How does a nanobody hold on to a surface that is part oily and part charged? The site here, on a Nif11 domain-containing protein, combines helices bearing leucine, isoleucine and phenylalanine with a loop where tyrosine, arginine and aspartate sit in a row. A binder has to cover the nonpolar parts while accommodating the polar groups beside them. Every structure and outcome below is computed rather than measured, with each effect judged by comparing predicted interfaces.

The target sequence is: MSIIFVPPLITLLLSRESEKGSPLTEEEVNSIRDDAIAIGLDSETALAMAESRGYRDIDPENCWAEWLAFKSDK

The starting nanobody is: QVQLQESGGGLVQAGGSLRLSCAASGSSFHILGAGWYRQAPGKQRELVAHSAIHRRPTYADSVKGRFTISRDNAKNTVYLQMNSLKPEDTAVYYCNATIFIIGSDPLPYWGQGTQVTVSS

In silico complex, binder last:
């Protein structure tokens, strides 16, 4: 059983940061993650969905760190 | 509206190098993944290299060690450094990117392609 965000967590974070007009804080990133809508899928289905996307969504267990990594790649 | 524009293709002698660029332009977009594909006459389009958030770059076996994909996120540009070119690398090279535009779903975009010709 795997968790998939709908919409993807990375898109929620990007949208919220755009609305804010300044960088999100760690508390804000974690709050957005905690409020995000997620569904449970069997692992095979979740893997297939990830491959179809062509990118991996942010891991909720490492949300802040992965968000920072995405931002630094910019 | 986001557009992808490739550049850097051309004619080069075997053993030479080229750097392809794929520049994304538009407003309020983010690149989540990008890659290079190529298509030689009479063949199917094949993946050459791919780079995405939270994933290591991947390469076709035929180009490993010779080609390097990279990104300059400040310029919204994806590069393919092609070294030790061979006549077999001759193809049209296409940029593909998964792009998120605020207010929509992430979607794939394709450039128009750039010709790379490697002479012996």
């Amino acid at each position: 059983m795997s968790i998939i965000f709908v919409p993807p967590l990375i898109t929620l974070l990007l949208s919220r940061e755009s609305e804010k007009g300044s960088p999100l804080t760690e508390e804000e990133v974690n709050s957005i993650r905690d409020d995000a809508i997620a569904i449970g899928l069997d692992s095979e289905t979740a893997l297939a969905m990830a491959e179809s996307r062509g990118y991996r969504d942010i891991d909720p267990e490492n949300c802040w760190a992965e968000w920072l990594a995405f931002k630094s790649d910019k | 509206q986001v557009q992808l524009q490739e550049s850097g293709g051309g004619l080069v002698q075997a053993g030479g190098s080229l750097r392809l660029s794929c520049a994304a332009s538009g407003s309020s977009f983010h690149i989540l993944g990008a890659g290079w594909y190529r298509q030689a006459p009479g063949k199917q389009r094949e993946l050459v290299a791919h780079s995405a958030i939270h994933r290591r770059p991947t390469y076709a076996d035929s180009v490993k060690g010779r080609f390097t994909i990279s990104r300059d996120n400040a310029k919204n540009t994806v590069y393919l450094q092609m070294n030790s070119l061979k006549p077999e690398d001759t193809a049209v090279y296409y940029c593909n990117a998964t792009i998120f535009i605020i207010g929509s779903d992430p979607l794939p975009y394709w450039g128009q392609g750039t010709q790379v010709t490697v002479s012996s």

Residues are numbered sequentially along each chain, not by an antibody scheme. At the outset, the binder's CDR1 and CDR3 loops lie against the target's Ile10 to Ser18 stretch and its Tyr55. CDR2 meets the loop around that tyrosine, and the framework reaches the target's Asp73 and Lys74. This nanobody is the first working design, the one against which mutations are compared until something improves on it.

The first design puts aspartate in place of His30, a CDR1 residue that rests against the target's Leu14 and hydrogen bonds to its Lys74. Predicted affinity falls. The aspartate keeps the Leu14 contact and forms a salt bridge with Lys74, but the binder's His54 loses its hold on target Arg56. A salt bridge at an exposed edge may be too little compensation, and His30 stays.

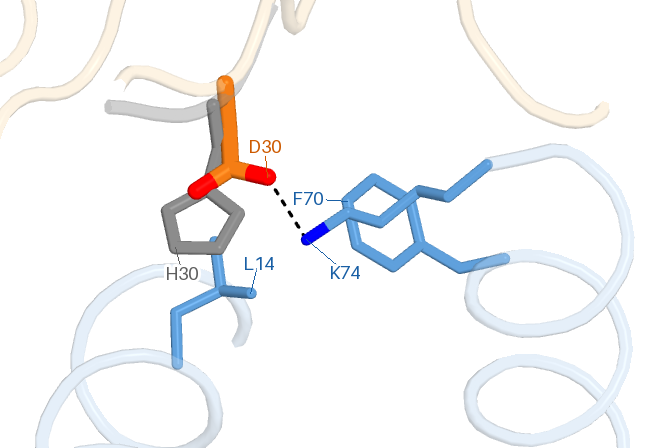
Aspartate in place of His30 near target Leu14, Phe70 and Lys74, with the old side chain gray, the new one orange and the target's residues blue. The close-ups each come from a single predicted structure, whose polar contacts are dashed; the discussion ignores those that don't recur across predictions.

Also in CDR1, Leu32 touches the target's Ile10 and Tyr55. With phenylalanine in its place, the nanobody is predicted to bind far more weakly. No reliable bound structure emerges, so the cause is uncertain, though a rigid ring may not fit where leucine does.

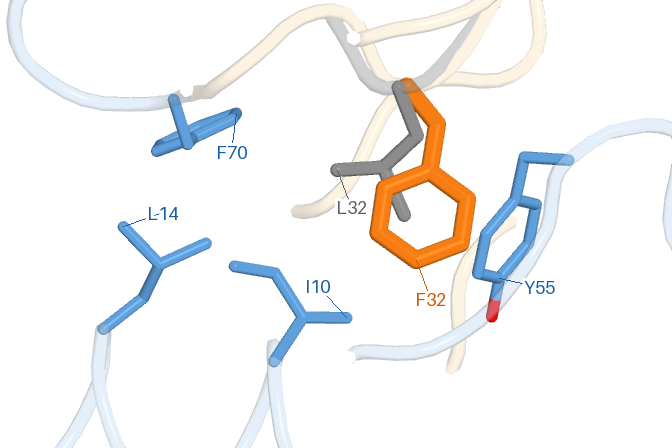
Phenylalanine in place of Leu32, laid onto the earlier design's pose, with target Ile10, Leu14, Tyr55 and Phe70.

Over in CDR3, histidine goes in place of Phe100, whose ring lies on the target's Thr11 and Leu14. This is predicted to diminish binding greatly, and the model cannot settle on how the proteins meet. A smaller, more polar ring is plausibly a poor cover for that patch of helix.

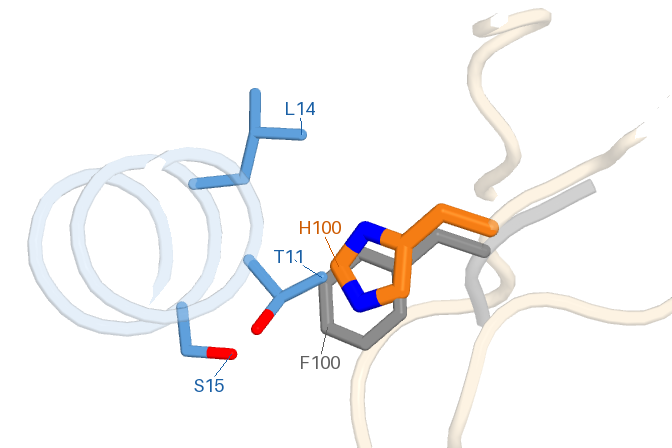
Histidine in place of Phe100, with target Thr11, Leu14 and Ser15.

The next design combines alanine in place of Arg55 with phenylalanine in place of Pro106. The arginine, in CDR2, hydrogen bonds to the backbone of target Ala50 and leans on Tyr55, while the CDR3 proline touches target Thr11 and Tyr55. Predicted affinity falls steeply. With no dependable complex to inspect, neither mutation can be singled out, and both are dropped.

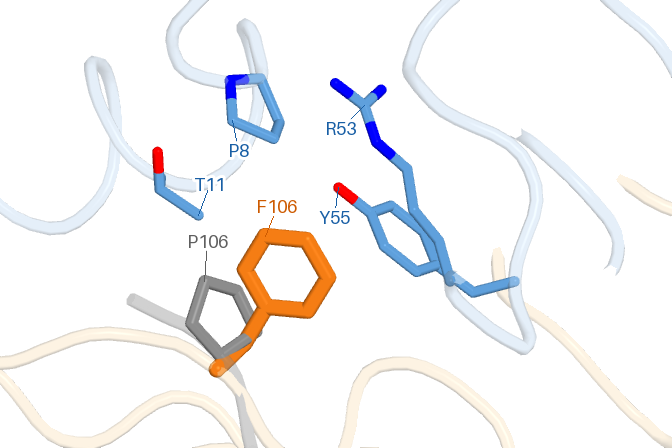
Phenylalanine in place of Pro106, with target Pro8, Thr11, Arg53 and Tyr55.

His50 of CDR2 only grazes the target's Gly54. Aspartate in its place leaves predicted affinity about level. The new side chain makes no consistent contact with the target, which suggests that this position contributes little here. The working design keeps its histidine.

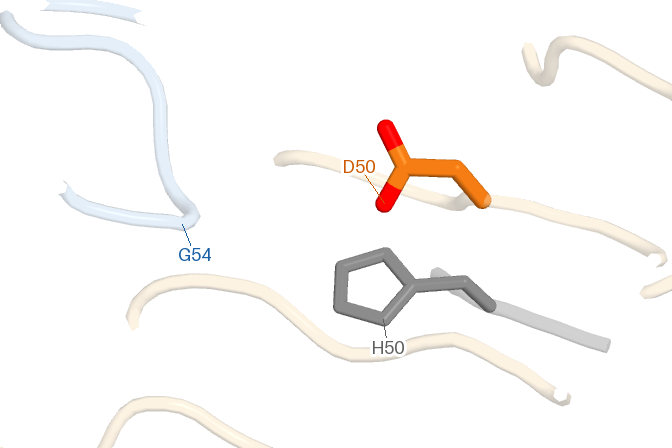
Aspartate in place of His50, with target Gly54.

Two CDR2 mutations now come together: tyrosine in place of Ala52 and phenylalanine in place of His54. The alanine touches target Tyr55, and the histidine contacts target Arg56, Ile58 and Glu66, with hydrogen bonds to Arg56. The pair is predicted to boost binding and becomes the working design.

Tyr52 spreads over the target's Gly54, Tyr55 and Arg56. Phe54 gives up the hydrogen bonds but lies against target Asp57, Ile58, Glu66 and Phe70. Elsewhere, the binder's Arg55 gains a salt bridge with target Glu66, and its Ile102 lifts off the helix. Burying more nonpolar surface could explain the gain, but the credit belongs to the pair.

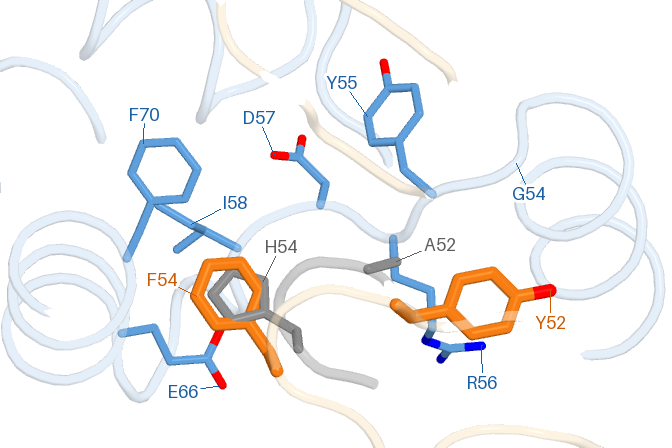
Tyrosine in place of Ala52 and phenylalanine in place of His54, with target Gly54 through Ile58, Glu66 and Phe70.

On this background comes asparagine in place of Arg55, together with valine in place of Pro106. The arginine now pairs with target Glu66 while pressing against the like-charged Arg56, and the proline still touches target Thr11 and Tyr55. The result is predicted to bind much more weakly. Asn55 retains only Arg56, and Val106 only Tyr55. Losing the salt bridge or the proline's rigidity could each be responsible, and neither mutation is kept.

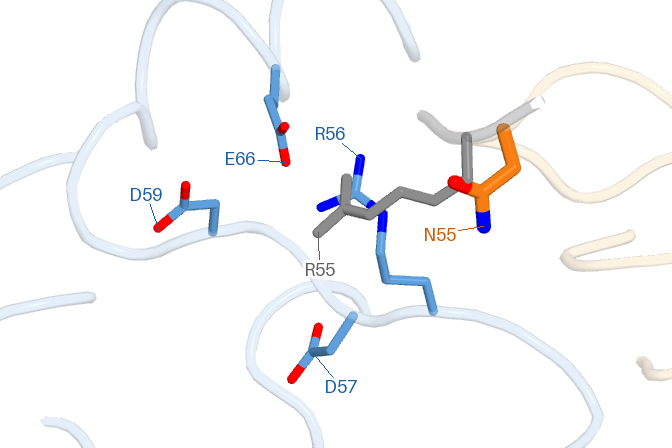
Asparagine in place of Arg55, with target Arg56, Asp57, Asp59 and Glu66.

Another design has leucine in place of Phe100, the ring over target Thr11 and Leu14. Predicted affinity drops sharply. Leucine reaches Leu14 alone, and the binder's Pro106 also loses Thr11. Being hydrophobic is apparently not enough here, perhaps because leucine lacks the ring's broad face.

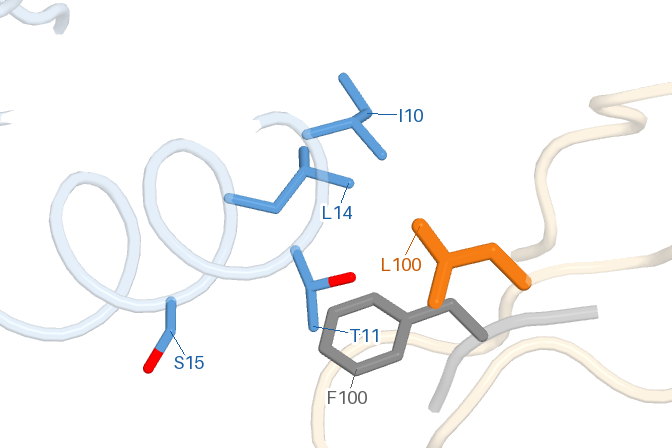
Leucine in place of Phe100, with target Ile10, Thr11, Leu14 and Ser15.

What about glutamate in place of Phe100, facing those same two target residues? It is predicted to diminish binding severely, and no trustworthy arrangement of the complex is found. Pressing a charge against an uncharged patch would probably be costly, so the phenylalanine remains.

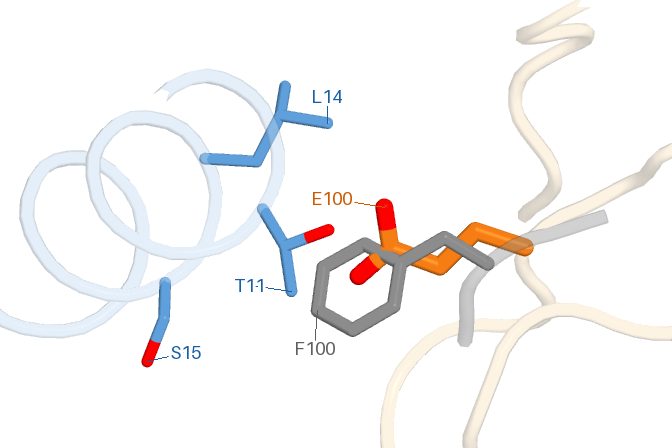
Glutamate in place of Phe100, with target Thr11, Leu14 and Ser15.

Back in CDR2, glycine in place of Tyr52 removes the side chain covering the target's Gly54, Tyr55 and Arg56. Predicted affinity rises, making this the working design. Glycine itself just brushes Gly54 and Tyr55, but its neighbors gain. The binder's Ile53 now contacts target Tyr55, and the backbones of both Ile53 and Phe54 hydrogen bond to target Arg56. Less bulk and more flexibility probably let the two loops come together. The tyrosine was evidently dispensable, despite its contacts.

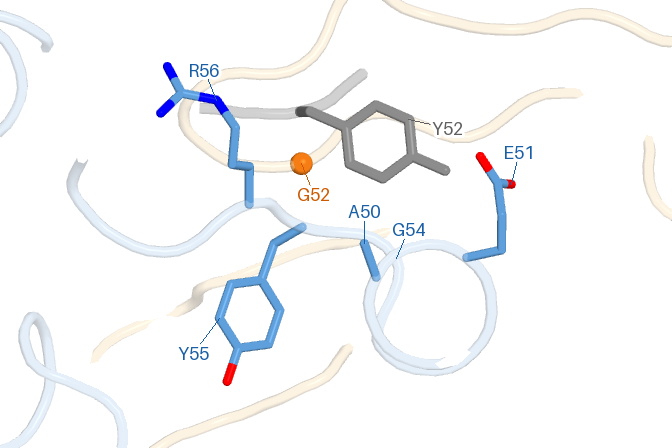
Glycine in place of Tyr52, with target Ala50, Glu51, Gly54, Tyr55 and Arg56.

Next door, glutamine goes in place of Ile53, which sits among the target's Ile10, Tyr55 and Phe70 and makes a backbone hydrogen bond with Arg56. This design is predicted to bind far more weakly. Glutamine keeps only Phe70, the backbone bond disappears, and the binder's Arg55 loses several contacts. A polar amide seems ill suited to this nonpolar hollow, and isoleucine stays.

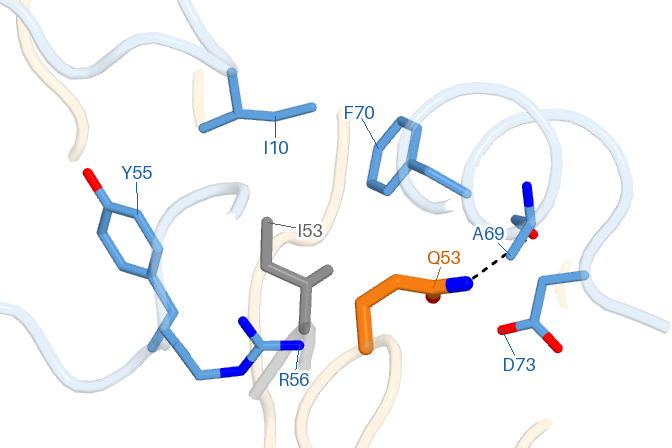
Glutamine in place of Ile53, with target Ile10, Tyr55, Arg56 and Phe70.

The following design has leucine in place of Arg55. In the working design, that arginine hydrogen bonds to the backbone of target Ala50, forms a salt bridge with Glu51 and lies against Tyr55 and Arg56. The mutation is predicted to boost binding and is carried forward. Leucine nestles against the target's Ala50, Gly54, Tyr55 and Arg56, while the binder's Thr98 gains a hydrogen bond to the backbone of target Arg53. A snug nonpolar fit appears to be worth more than the arginine's polar bonds.

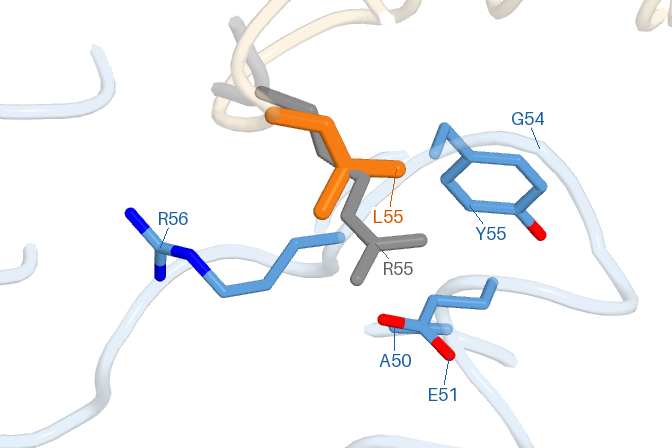
Leucine in place of Arg55, with target Ala50, Glu51, Gly54, Tyr55 and Arg56.

With CDR2 reshaped, leucine in place of Phe100 returns, the ring still resting on target Thr11 and Leu14. Predicted affinity falls, though less steeply than before, and the mutation is set aside. This time leucine touches both residues, so the list of contacts does not explain the loss. It may simply cover them less fully.

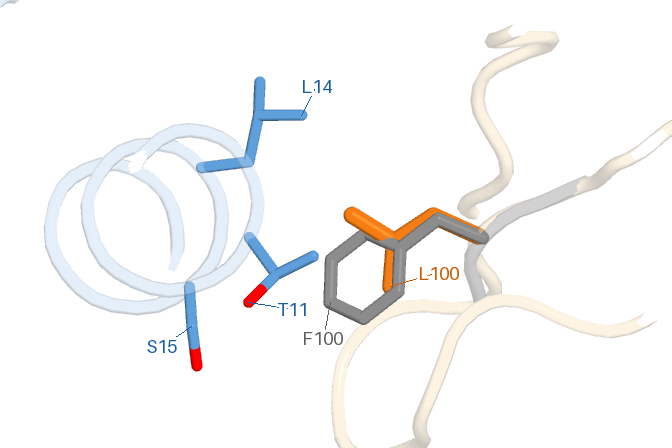
Leucine in place of Phe100 on the Gly52, Phe54 and Leu55 background, with target Thr11, Leu14 and Ser15.

Arginine in place of Leu32 is then paired with glutamate in place of His50. The leucine contacts target Tyr55, and the histidine now rests on target Gly54. Together they are predicted to diminish binding drastically, with no credible bound structure. Burying charge beside the target's tyrosine is a possible cause, but the two effects cannot be separated, and neither mutation stays.

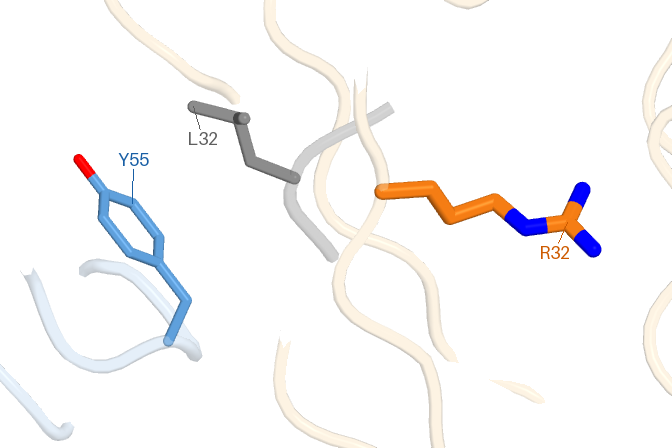
Arginine in place of Leu32, with target Tyr55.

Tyrosine in place of Phe100 adds a hydroxyl to the ring lying on target Thr11 and Leu14. Predicted affinity is essentially unchanged. Tyrosine keeps both contacts and hydrogen bonds to the Thr11 backbone, while the binder's Ile102 loses target Ser15. The six-membered aromatic ring seems to be what matters, and the working design retains phenylalanine.

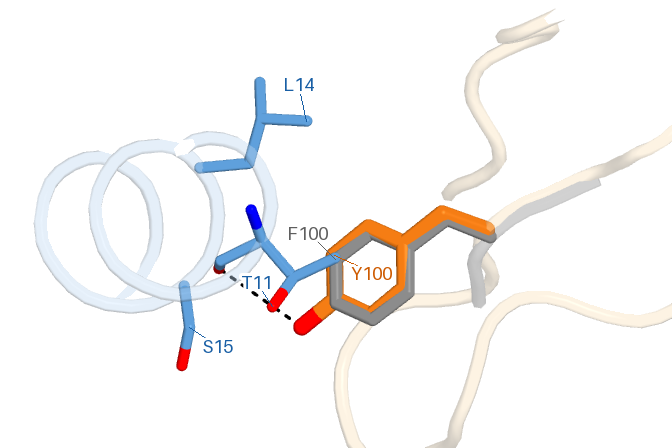
Tyrosine in place of Phe100, with target Thr11, Leu14 and Ser15.

Valine in place of Ile53 trims a carbon from a residue that touches target Tyr55 and Phe70 and bonds to the Arg56 backbone. The nanobody is predicted to bind about as tightly as before. Valine loses Tyr55 but, unlike glutamine, preserves the backbone bond along with Phe70. A branched nonpolar side chain apparently suffices, and with nothing gained, isoleucine remains.

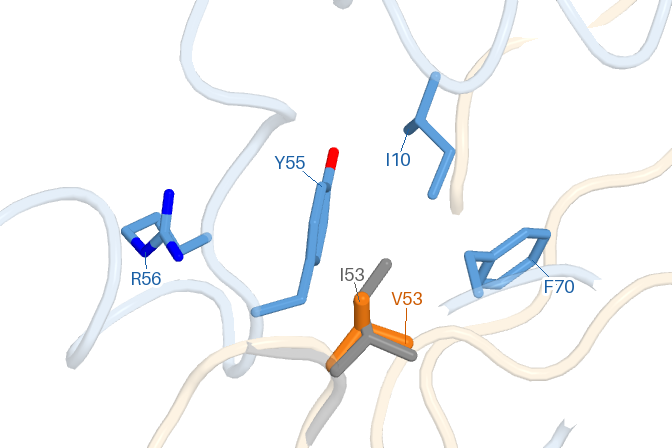
Valine in place of Ile53, with target Ile10, Tyr55, Arg56 and Phe70.

Its neighbor Phe54 lies against target Arg56, Ile58 and Glu66, with a backbone hydrogen bond to Arg56. Tyrosine in its place makes no real difference to predicted affinity. All those contacts survive, joined by one with target Asp57 and a hydrogen bond to the Glu66 backbone. The new bond may only repay the cost of taking the hydroxyl out of water, and Phe54 is kept.

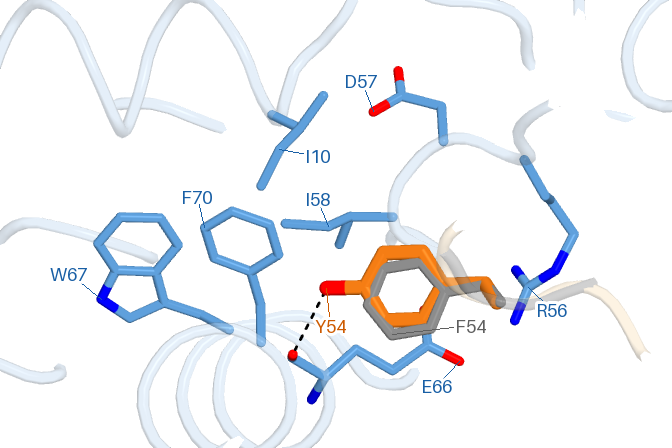
Tyrosine in place of Phe54, with target Arg56, Asp57, Ile58, Glu66 and Phe70.

Histidine in place of Leu55 alters the residue tucked against target Ala50, Gly54, Tyr55 and Arg56. Predicted affinity falls a long way. Histidine touches only Arg56, and the binder's Ile53 loses both its Tyr55 contact and its backbone bond. The flat, polar ring probably cannot settle where leucine's side chain or arginine's flexible one could, so leucine stays.

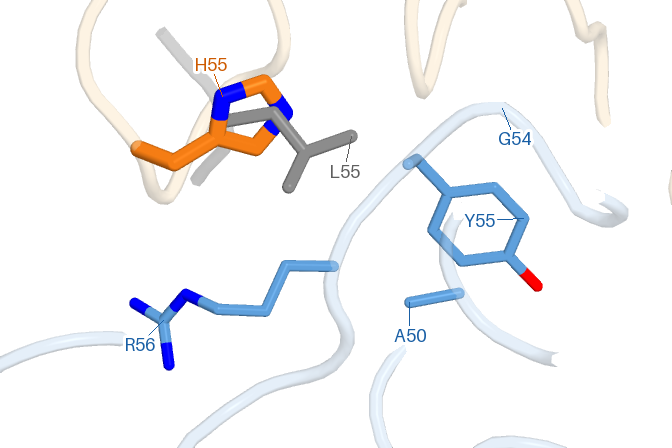
Histidine in place of Leu55, with target Ala50, Gly54, Tyr55 and Arg56.

The best design overall differs from the start at three CDR2 positions, with glycine in place of Ala52, phenylalanine in place of His54 and leucine in place of Arg55. It is predicted to bind far more tightly than the starting nanobody, and its interface is modelled with confidence.

Its sequence is: QVQLQESGGGLVQAGGSLRLSCAASGSSFHILGAGWYRQAPGKQRELVAHSGIFLRPTYADSVKGRFTISRDNAKNTVYLQMNSLKPEDTAVYYCNATIFIIGSDPLPYWGQGTQVTVSS

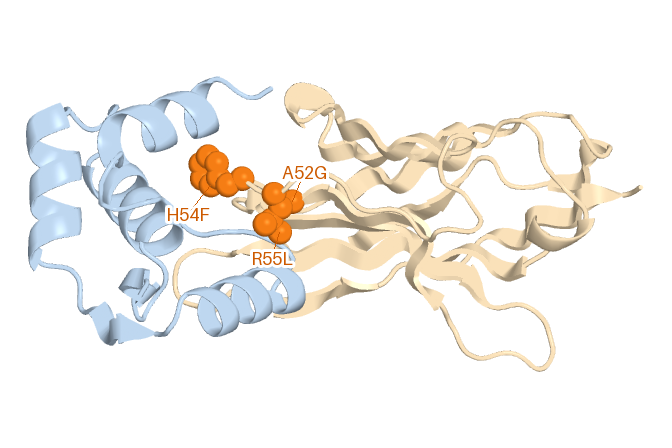
The whole final complex, with the target pale blue, the binder pale orange and the side chains that differ from the start as orange spheres.

Against this target, the predictions favor a CDR2 that lies close along the target's Gly54 to Ile58 loop and hydrogen bonds through its backbone to Arg56. That means glycine at binder position 52, isoleucine or valine at 53 against target Phe70, phenylalanine or tyrosine at 54 against target Ile58 and Glu66, and leucine at 55 between target Ala50 and Tyr55. In CDR3, they favor phenylalanine or tyrosine at 100, covering target Thr11 and Leu14. In CDR1, His30 and Leu32 are worth keeping. So is Pro106 in CDR3, although it was only ever changed alongside another residue.

The predictions disfavor aspartate at binder position 30, phenylalanine at 32, glutamine at 53, histidine at 55, and histidine, glutamate or leucine at 100. Extra hydrogen bonds and salt bridges from side chains bring no dependable predicted gain. What this site appears to reward is well-fitted nonpolar side chains, with room for the backbone to make the polar contacts.